User: The target is a DUF2787 domain-containing protein from Alteromonadales.

Target sequence: MMTVSTSLPLPVSEQFASLLAEQLKNVTSNAVTLNFRDESYDAESGGFRPVEIRLERHLSQWHIQYITEFCYVGIGPFAELTKSLDFDFSCGIFQSIIGECAIEKGAGMYVVWEPNFLSYWQEMEAFSLTICSD

Starting minibinder sequence: NNALDTLTPAEARELAEEFLEEAKEKGIDTGDPKEVTKAMFEFAKEQGMNPRVIPTFVFELMQLLV

Folding the sequences together gives this model.
Amino acid sequence: MMTVSTSLPLPVSEQFASLLAEQLKNVTSNAVTLNFRDESYDAESGGFRPVEIRLERHLSQWHIQYITEFCYVGIGPFAELTKSLDFDFSCGIFQSIIGECAIEKGAGMYVVWEPNFLSYWQEMEAFSLTICSD
Amino acid sequence: NNALDTLTPAEARELAEEFLEEAKEKGIDTGDPKEVTKAMFEFAKEQGMNPRVIPTFVFELMQLLV
């Protein structure tokens, strides 16, 4: 089974990498996007925020390109999904609502973000997962 | 309220500030991600947060930890 590399400037856990690898085991393309969606997520009632993870296969291994979380911004029917956190490994940038910085500066947020995301995904089973191949 | 079934961002921010104040009083090292993460889920349970509002609380807390 092909692995997901954890050789990244943020402490991506082996557990997270293994879970991603399992989702990718039958993928034949060299680039995929994983979309984690709570179908009932709504600007007013809340729920589990969408997450998009991009991976590319190089030298028989998957490499995370970015992890992006979104939230609704705006009022009622004008609310739009907007990036709330972006860990962009390909560009080396962490983006939050307050701006961008070098990705290493996102470590403090990442170390809280990942365990929470894994709890939502695995323990609460909050997401429908869609795999989109290039 | 019996349970927190909805949270506005403002309410979530107030809860996040309460959490940090309690963590400080209990001597929880908010610079230790394992300690903070564990305490956050315990606090959410104590407050009766419906699982659907936990992400809103956590997001506001993460903004305060930056």

All structures and outcomes discussed here are a model's predictions, plausible but not confirmed by experiment.

What happens with I54L and M62I in the binder?

Advisor: I54 grazes target Y120 and M124, while M62 rests against target M109, V112 and W113. This design ranks worse than the start. Its placement is uncertain, so contacts cannot explain the decline or assign it to either replacement.

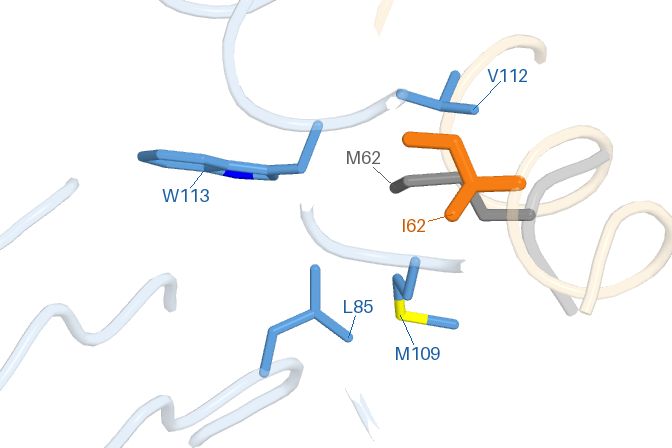
M62I is shown with target L85, M109, V112 and W113, with the old side chain gray, the new one orange and target residues blue. In every panel, a dashed line is a polar contact in that particular model; a bond that most other predictions lack is treated as absent in the text.

User: What about I54V with L65P?

Advisor: Both sit in the binder's third helix, where I54 skims target Y120 and M124 and L65 just reaches target V112. Predicted binding is far weaker, and no reliable arrangement emerges. Proline lacks the backbone hydrogen that helical bonding needs and may disrupt the helix's end, though I54V could contribute.

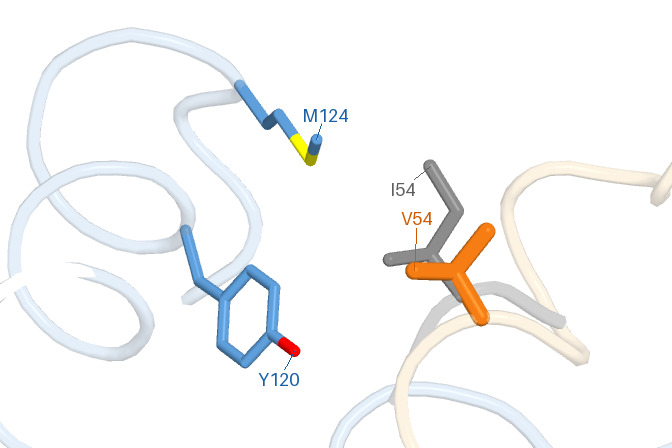
I54V is shown beside target Y120 and M124.

User: How do R52T and P55I fare?

Advisor: R52 forms a salt bridge with target D38 and hydrogen bonds with the target loop at S40, G46 and G47. P55 lies against target F48 and Y120. The design ranks far worse and cannot be placed with confidence. Threonine may be too short for the loop, or isoleucine too bulky beside the rings.

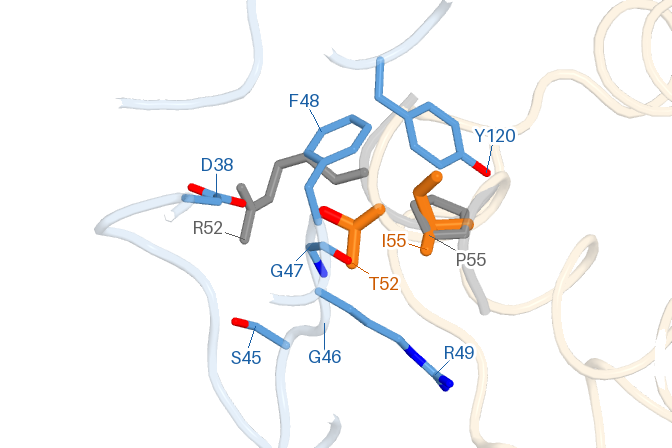
R52T and P55I are laid onto the earlier design's pose, near target D38, G47, F48 and Y120.

User: And R52S alone?

Advisor: This removes the arginine that pairs with target D38 and bonds to the neighboring loop. The result is a poorer predicted binder, with no dependable binding geometry. The side chain at binder position 52 therefore matters, probably through its reach, its positive charge or both.

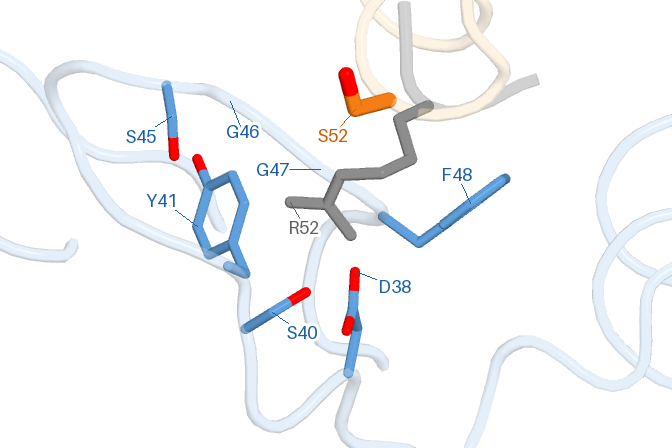
R52S is shown with target D38, S40, G46 and G47.

User: What does P55K do?

Advisor: P55, early in the third helix, nestles against target F48 and Y120. Lysine is predicted to destabilize the complex severely. Its contacts are uncertain, but a long, charged side chain seems a poor match for an aromatic surface that accommodates a compact, nonpolar ring.

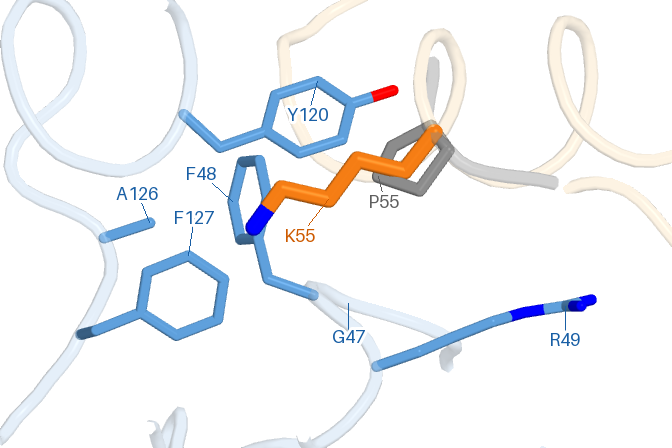
P55K is overlaid on the earlier design's pose, beside target F48, R49 and Y120.

User: What about Q63Y?

Advisor: Q63, late in the third helix, touches target I97. With tyrosine, predicted binding is stronger. Y63 spreads across target S96, I97, I98 and M109 and hydrogen bonds to the I97 backbone, while binder V66 gains contact with target G108. The broad ring probably covers this largely nonpolar patch more fully than glutamine. Q63Y is carried forward.

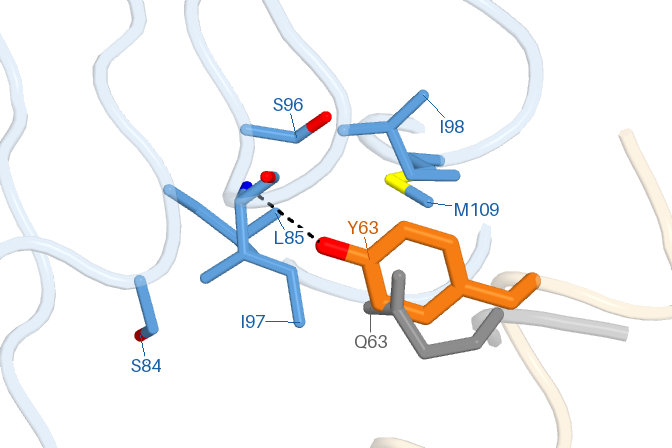
Q63Y is shown with target S96, I97, I98 and M109.

User: What happens on adding T37N and F41Y?

Advisor: In the second helix, T37 touches target P115, and F41 lies against target N116, S119, Y120 and M124. The design ranks far better, and both replacements are kept. Each new side chain hydrogen bonds to target N116, and Y41 still rests on target N116 and M124, although binder M62 loses contact with target M109. Satisfying the N116 amide may explain the gain, but this design does not separate the replacements.

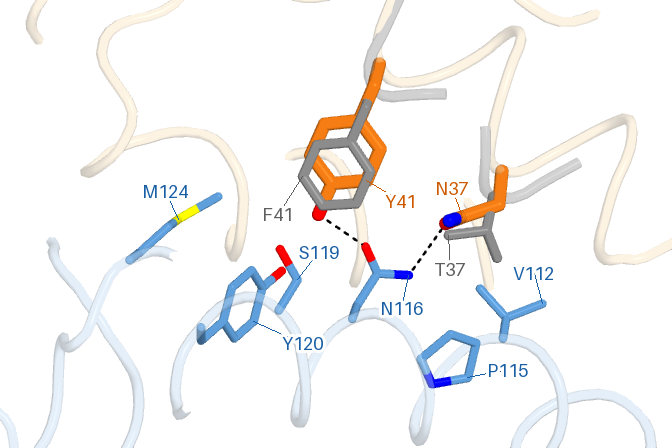
T37N and F41Y are shown with target P115, N116, S119, Y120 and M124.

User: How about P33R and P51D?

Advisor: P33, in the second helix, contacts target V111, while P51, in the third, brushes target F48 and M124. This is a much poorer predicted binder than the best design so far. R33 still meets target V111, D51 grazes target F48, and binder M62 trades target L85 for M109. These modest shifts do not explain so large a loss.

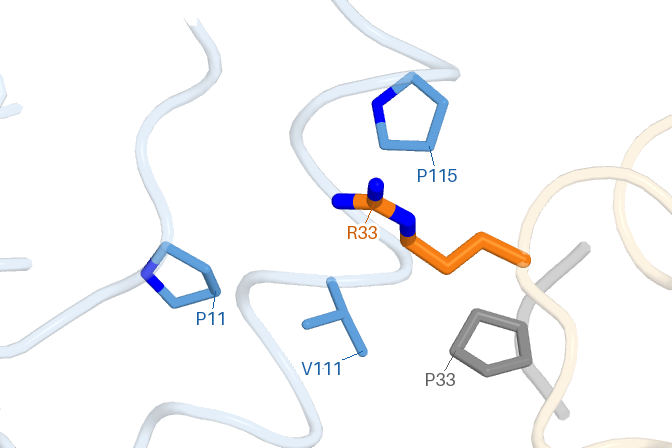
P33R is shown near target P11, V111 and P115.

User: What comes of Y41F, R52H and F59T together?

Advisor: Binder Y41 bonds to target N116, R52 engages target D38 and the adjoining loop, and F59 covers target R49, S84 and L85. Predicted binding is much weaker. F41 meets target S119 and Y120, and T59 hydrogen bonds to target R49, but H52 keeps only a backbone bond to target G47. The loosened hold on the loop is a plausible cause, though it is not isolated.

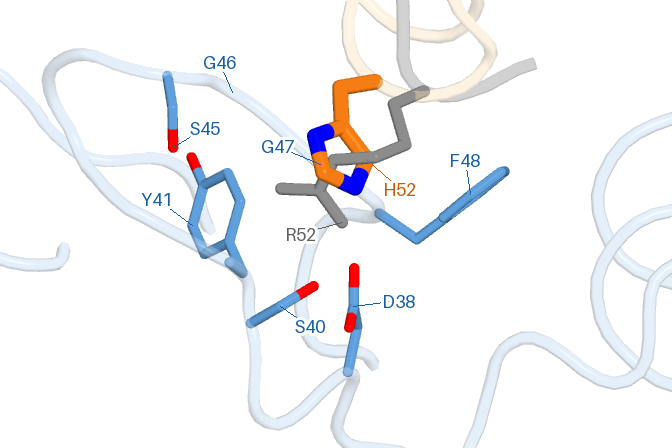
R52H is shown with target D38, S40, S45, G46 and G47.

User: And R52L with V66F?

Advisor: R52 supplies the salt bridge to target D38 and bonds to the loop, while V66, at the binder's tip, touches target G108 and M109. The pair ranks far worse. L52 retains the backbone bond to target G47 and leans on target G47 and F48, while F66 adds target V112. The extra nonpolar contact may not make up for losing a long, positive side chain.

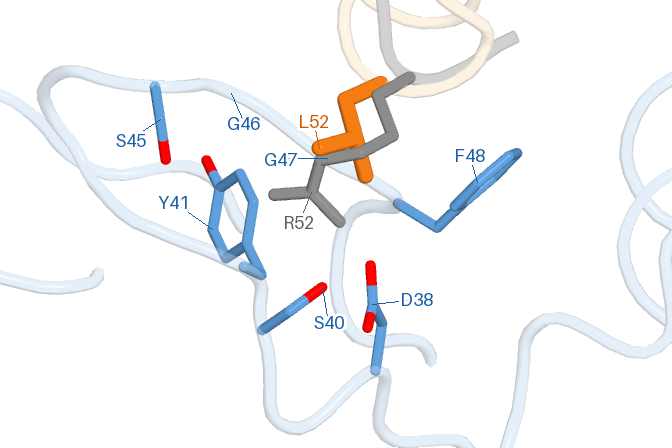
R52L is shown beside target D38, S40, G47 and F48.

User: What do T56E and F59S do?

Advisor: T56 only just reaches target R49, and F59, a helical turn away, rests on target R49, S84 and L85. Together the replacements are predicted to stabilize the complex, and both are kept. E56 forms a salt bridge with target R49, S59 hydrogen bonds to the same arginine, and binder M62 regains target M109. That arginine seems better served by acidic and polar partners than by a phenyl ring.

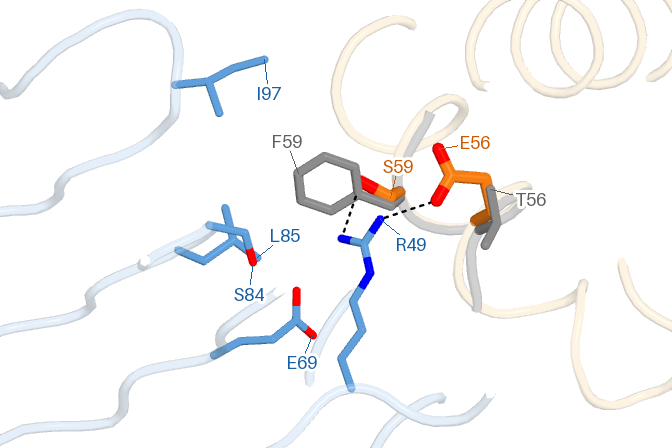
T56E and F59S are shown with target R49, S84 and L85.

User: How do I54T and P55A compare?

Advisor: I54 lightly touches target Y120 and M124, and P55 sits against target F48 and Y120. The design ranks far worse than the best design so far. A55 keeps proline's partners, but T54 has no lasting target contact. The backbone bond from binder R52 to target G47 disappears, as does the bond from binder S59 to target R49. Either replacement might shift how the third helix sits.

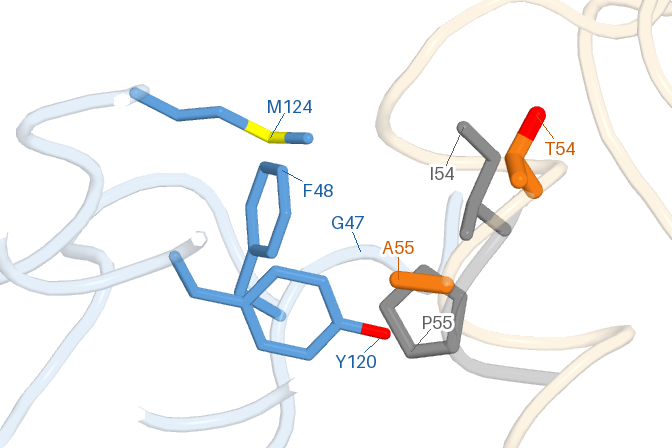
I54T and P55A are shown near target G47, F48, Y120 and M124.

User: What about P55K, Y63V and V66A?

Advisor: P55 meets target F48 and Y120, Y63 covers the patch around target I97, and V66 touches target G108 and M109. Predicted binding is far weaker, with no trustworthy placement. P55K alone is very damaging in the starting design and may suffice here, while the smaller residues could also cost nonpolar contact.

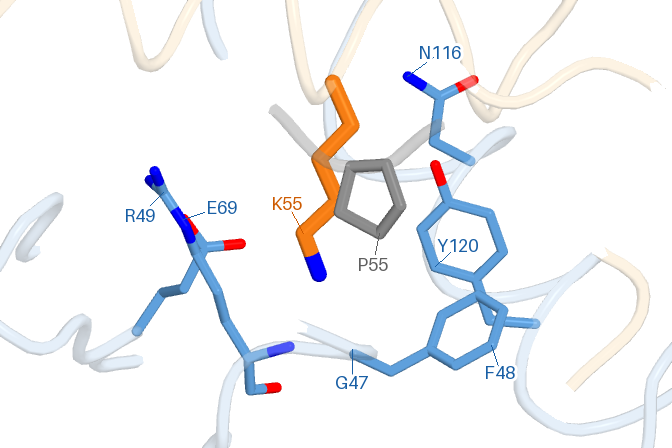
P55K is shown with target F48, R49 and Y120.

User: What does Y41F do by itself?

Advisor: Binder Y41 hydrogen bonds to target N116 and touches target M124. The ranking is essentially unchanged, so tyrosine stays. F41 lacks the hydrogen bond but lies against target S119, Y120 and M124. The hydroxyl thus appears dispensable, which suggests that T37N matters more in the earlier pair, although the surrounding sequence now differs.

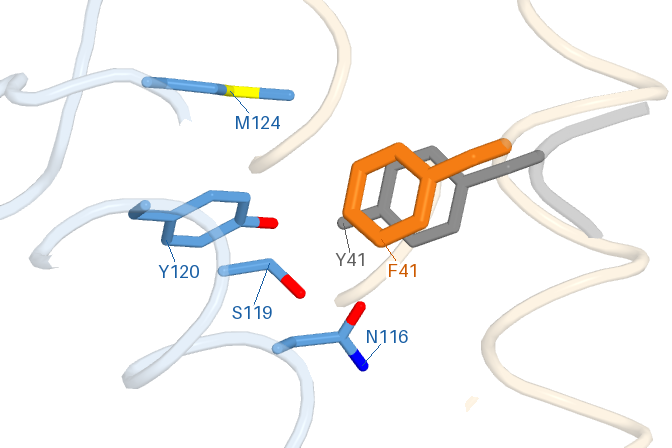
Y41F is shown with target N116, S119, Y120 and M124.

User: And I54M with M62Y?

Advisor: I54 skims target Y120 and M124, while M62 sits among target L85, M109, V112 and W113. The replacements are predicted to destabilize the complex greatly. M54 grazes target Y120 and Y62 keeps methionine's partners, but binder Y63 loses its bond to the target I97 backbone. A rigid ring may fit less easily than flexible methionine and displace its neighbor, though I54M could share responsibility.

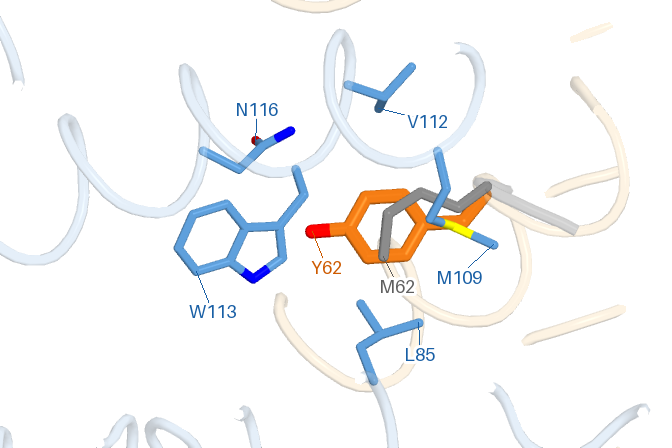
M62Y is shown among target L85, M109, V112 and W113.

User: What happens with N37H, Y41W and R52K?

Advisor: Binder N37 and Y41 both bond to target N116, and R52 holds target D38 and the nearby loop. This design is a better predicted binder, and all three replacements are carried forward. H37 rests on target P115 and N116 and hydrogen bonds to target S119. W41 bonds to target N116 while covering target S119, Y120 and M124, and binder P51 now settles against target M124.

K52 touches target S45 and G47 and keeps the backbone bond, but lacks the salt bridge. Broader contact from the second helix may offset that loss, or lysine's length and charge may be enough. No single replacement can take the credit.

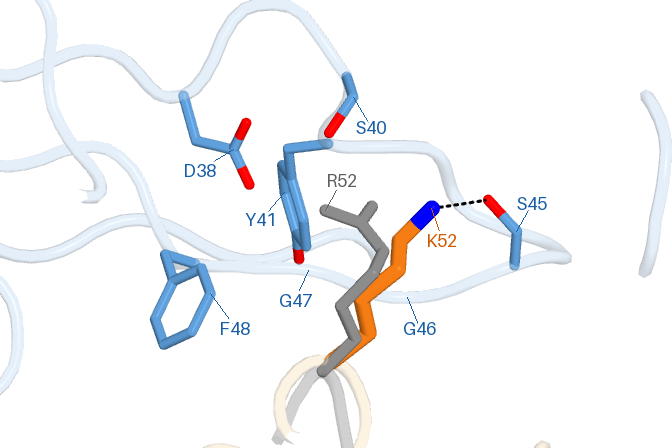
R52K is shown with target D38, S40, S45 and G47.

User: How about W41Y, V58K and Y63V?

Advisor: W41 bonds to target N116 and covers target S119, Y120 and M124. V58 also touches target N116, and Y63 spans the patch around target I97. The design ranks far worse, and its position on the target is unresolved. Burying a charge at binder position 58 or shrinking the side chain at 63 could be responsible, but neither is separated from W41Y.

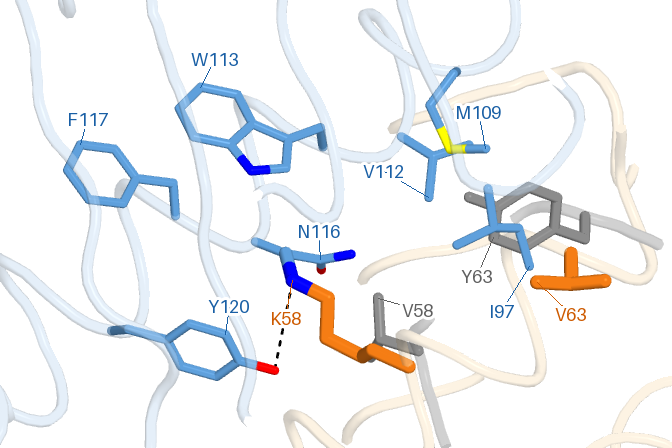
V58K and Y63V are shown near target I97, M109, W113 and N116.

User: Which design is best overall?

Advisor: It is the one carrying T37H, F41W, R52K, T56E, F59S and Q63Y relative to the start. It ranks far better than the starting design, and its interface is predicted with confidence.

Final sequence: NNALDTLTPAEARELAEEFLEEAKEKGIDTGDPKEVHKAMWEFAKEQGMNPKVIPEFVSELMYLLV

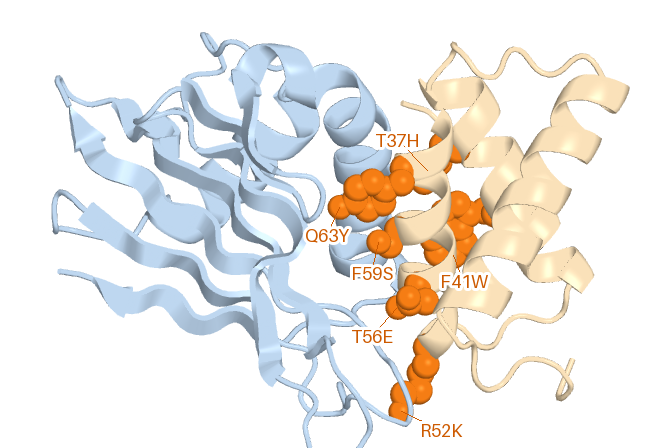
The whole final complex is shown with the target pale blue, the binder pale orange and the side chains that differ from the start as orange spheres.

User: What does this target want from a binder?

Advisor: The predictions favor an aromatic residue at binder position 41 and a hydrogen-bonding one at 37, facing the target helix around N116 and S119. In the binder's third helix, they favor a long, positive side chain at 52 for the loop around target G47, and compact proline at 55 against target F48 and Y120. Glutamate at binder position 56 together with serine at 59 suits target R49.

Farther along the binder, the predictions favor methionine at 62 among target L85, M109, V112 and W113, and tyrosine at 63 over target I97, with valines retained at 58 and 66.

The clearest things to avoid in the binder are serine at 52 and lysine at 55, each of which weakens predicted binding alone. Threonine, histidine or leucine at 52, lysine at 58, isoleucine or tyrosine at 62, valine at 63, proline at 65 and replacements of P33, P51 or I54 also look unfavorable, but that evidence comes only from designs with several changes.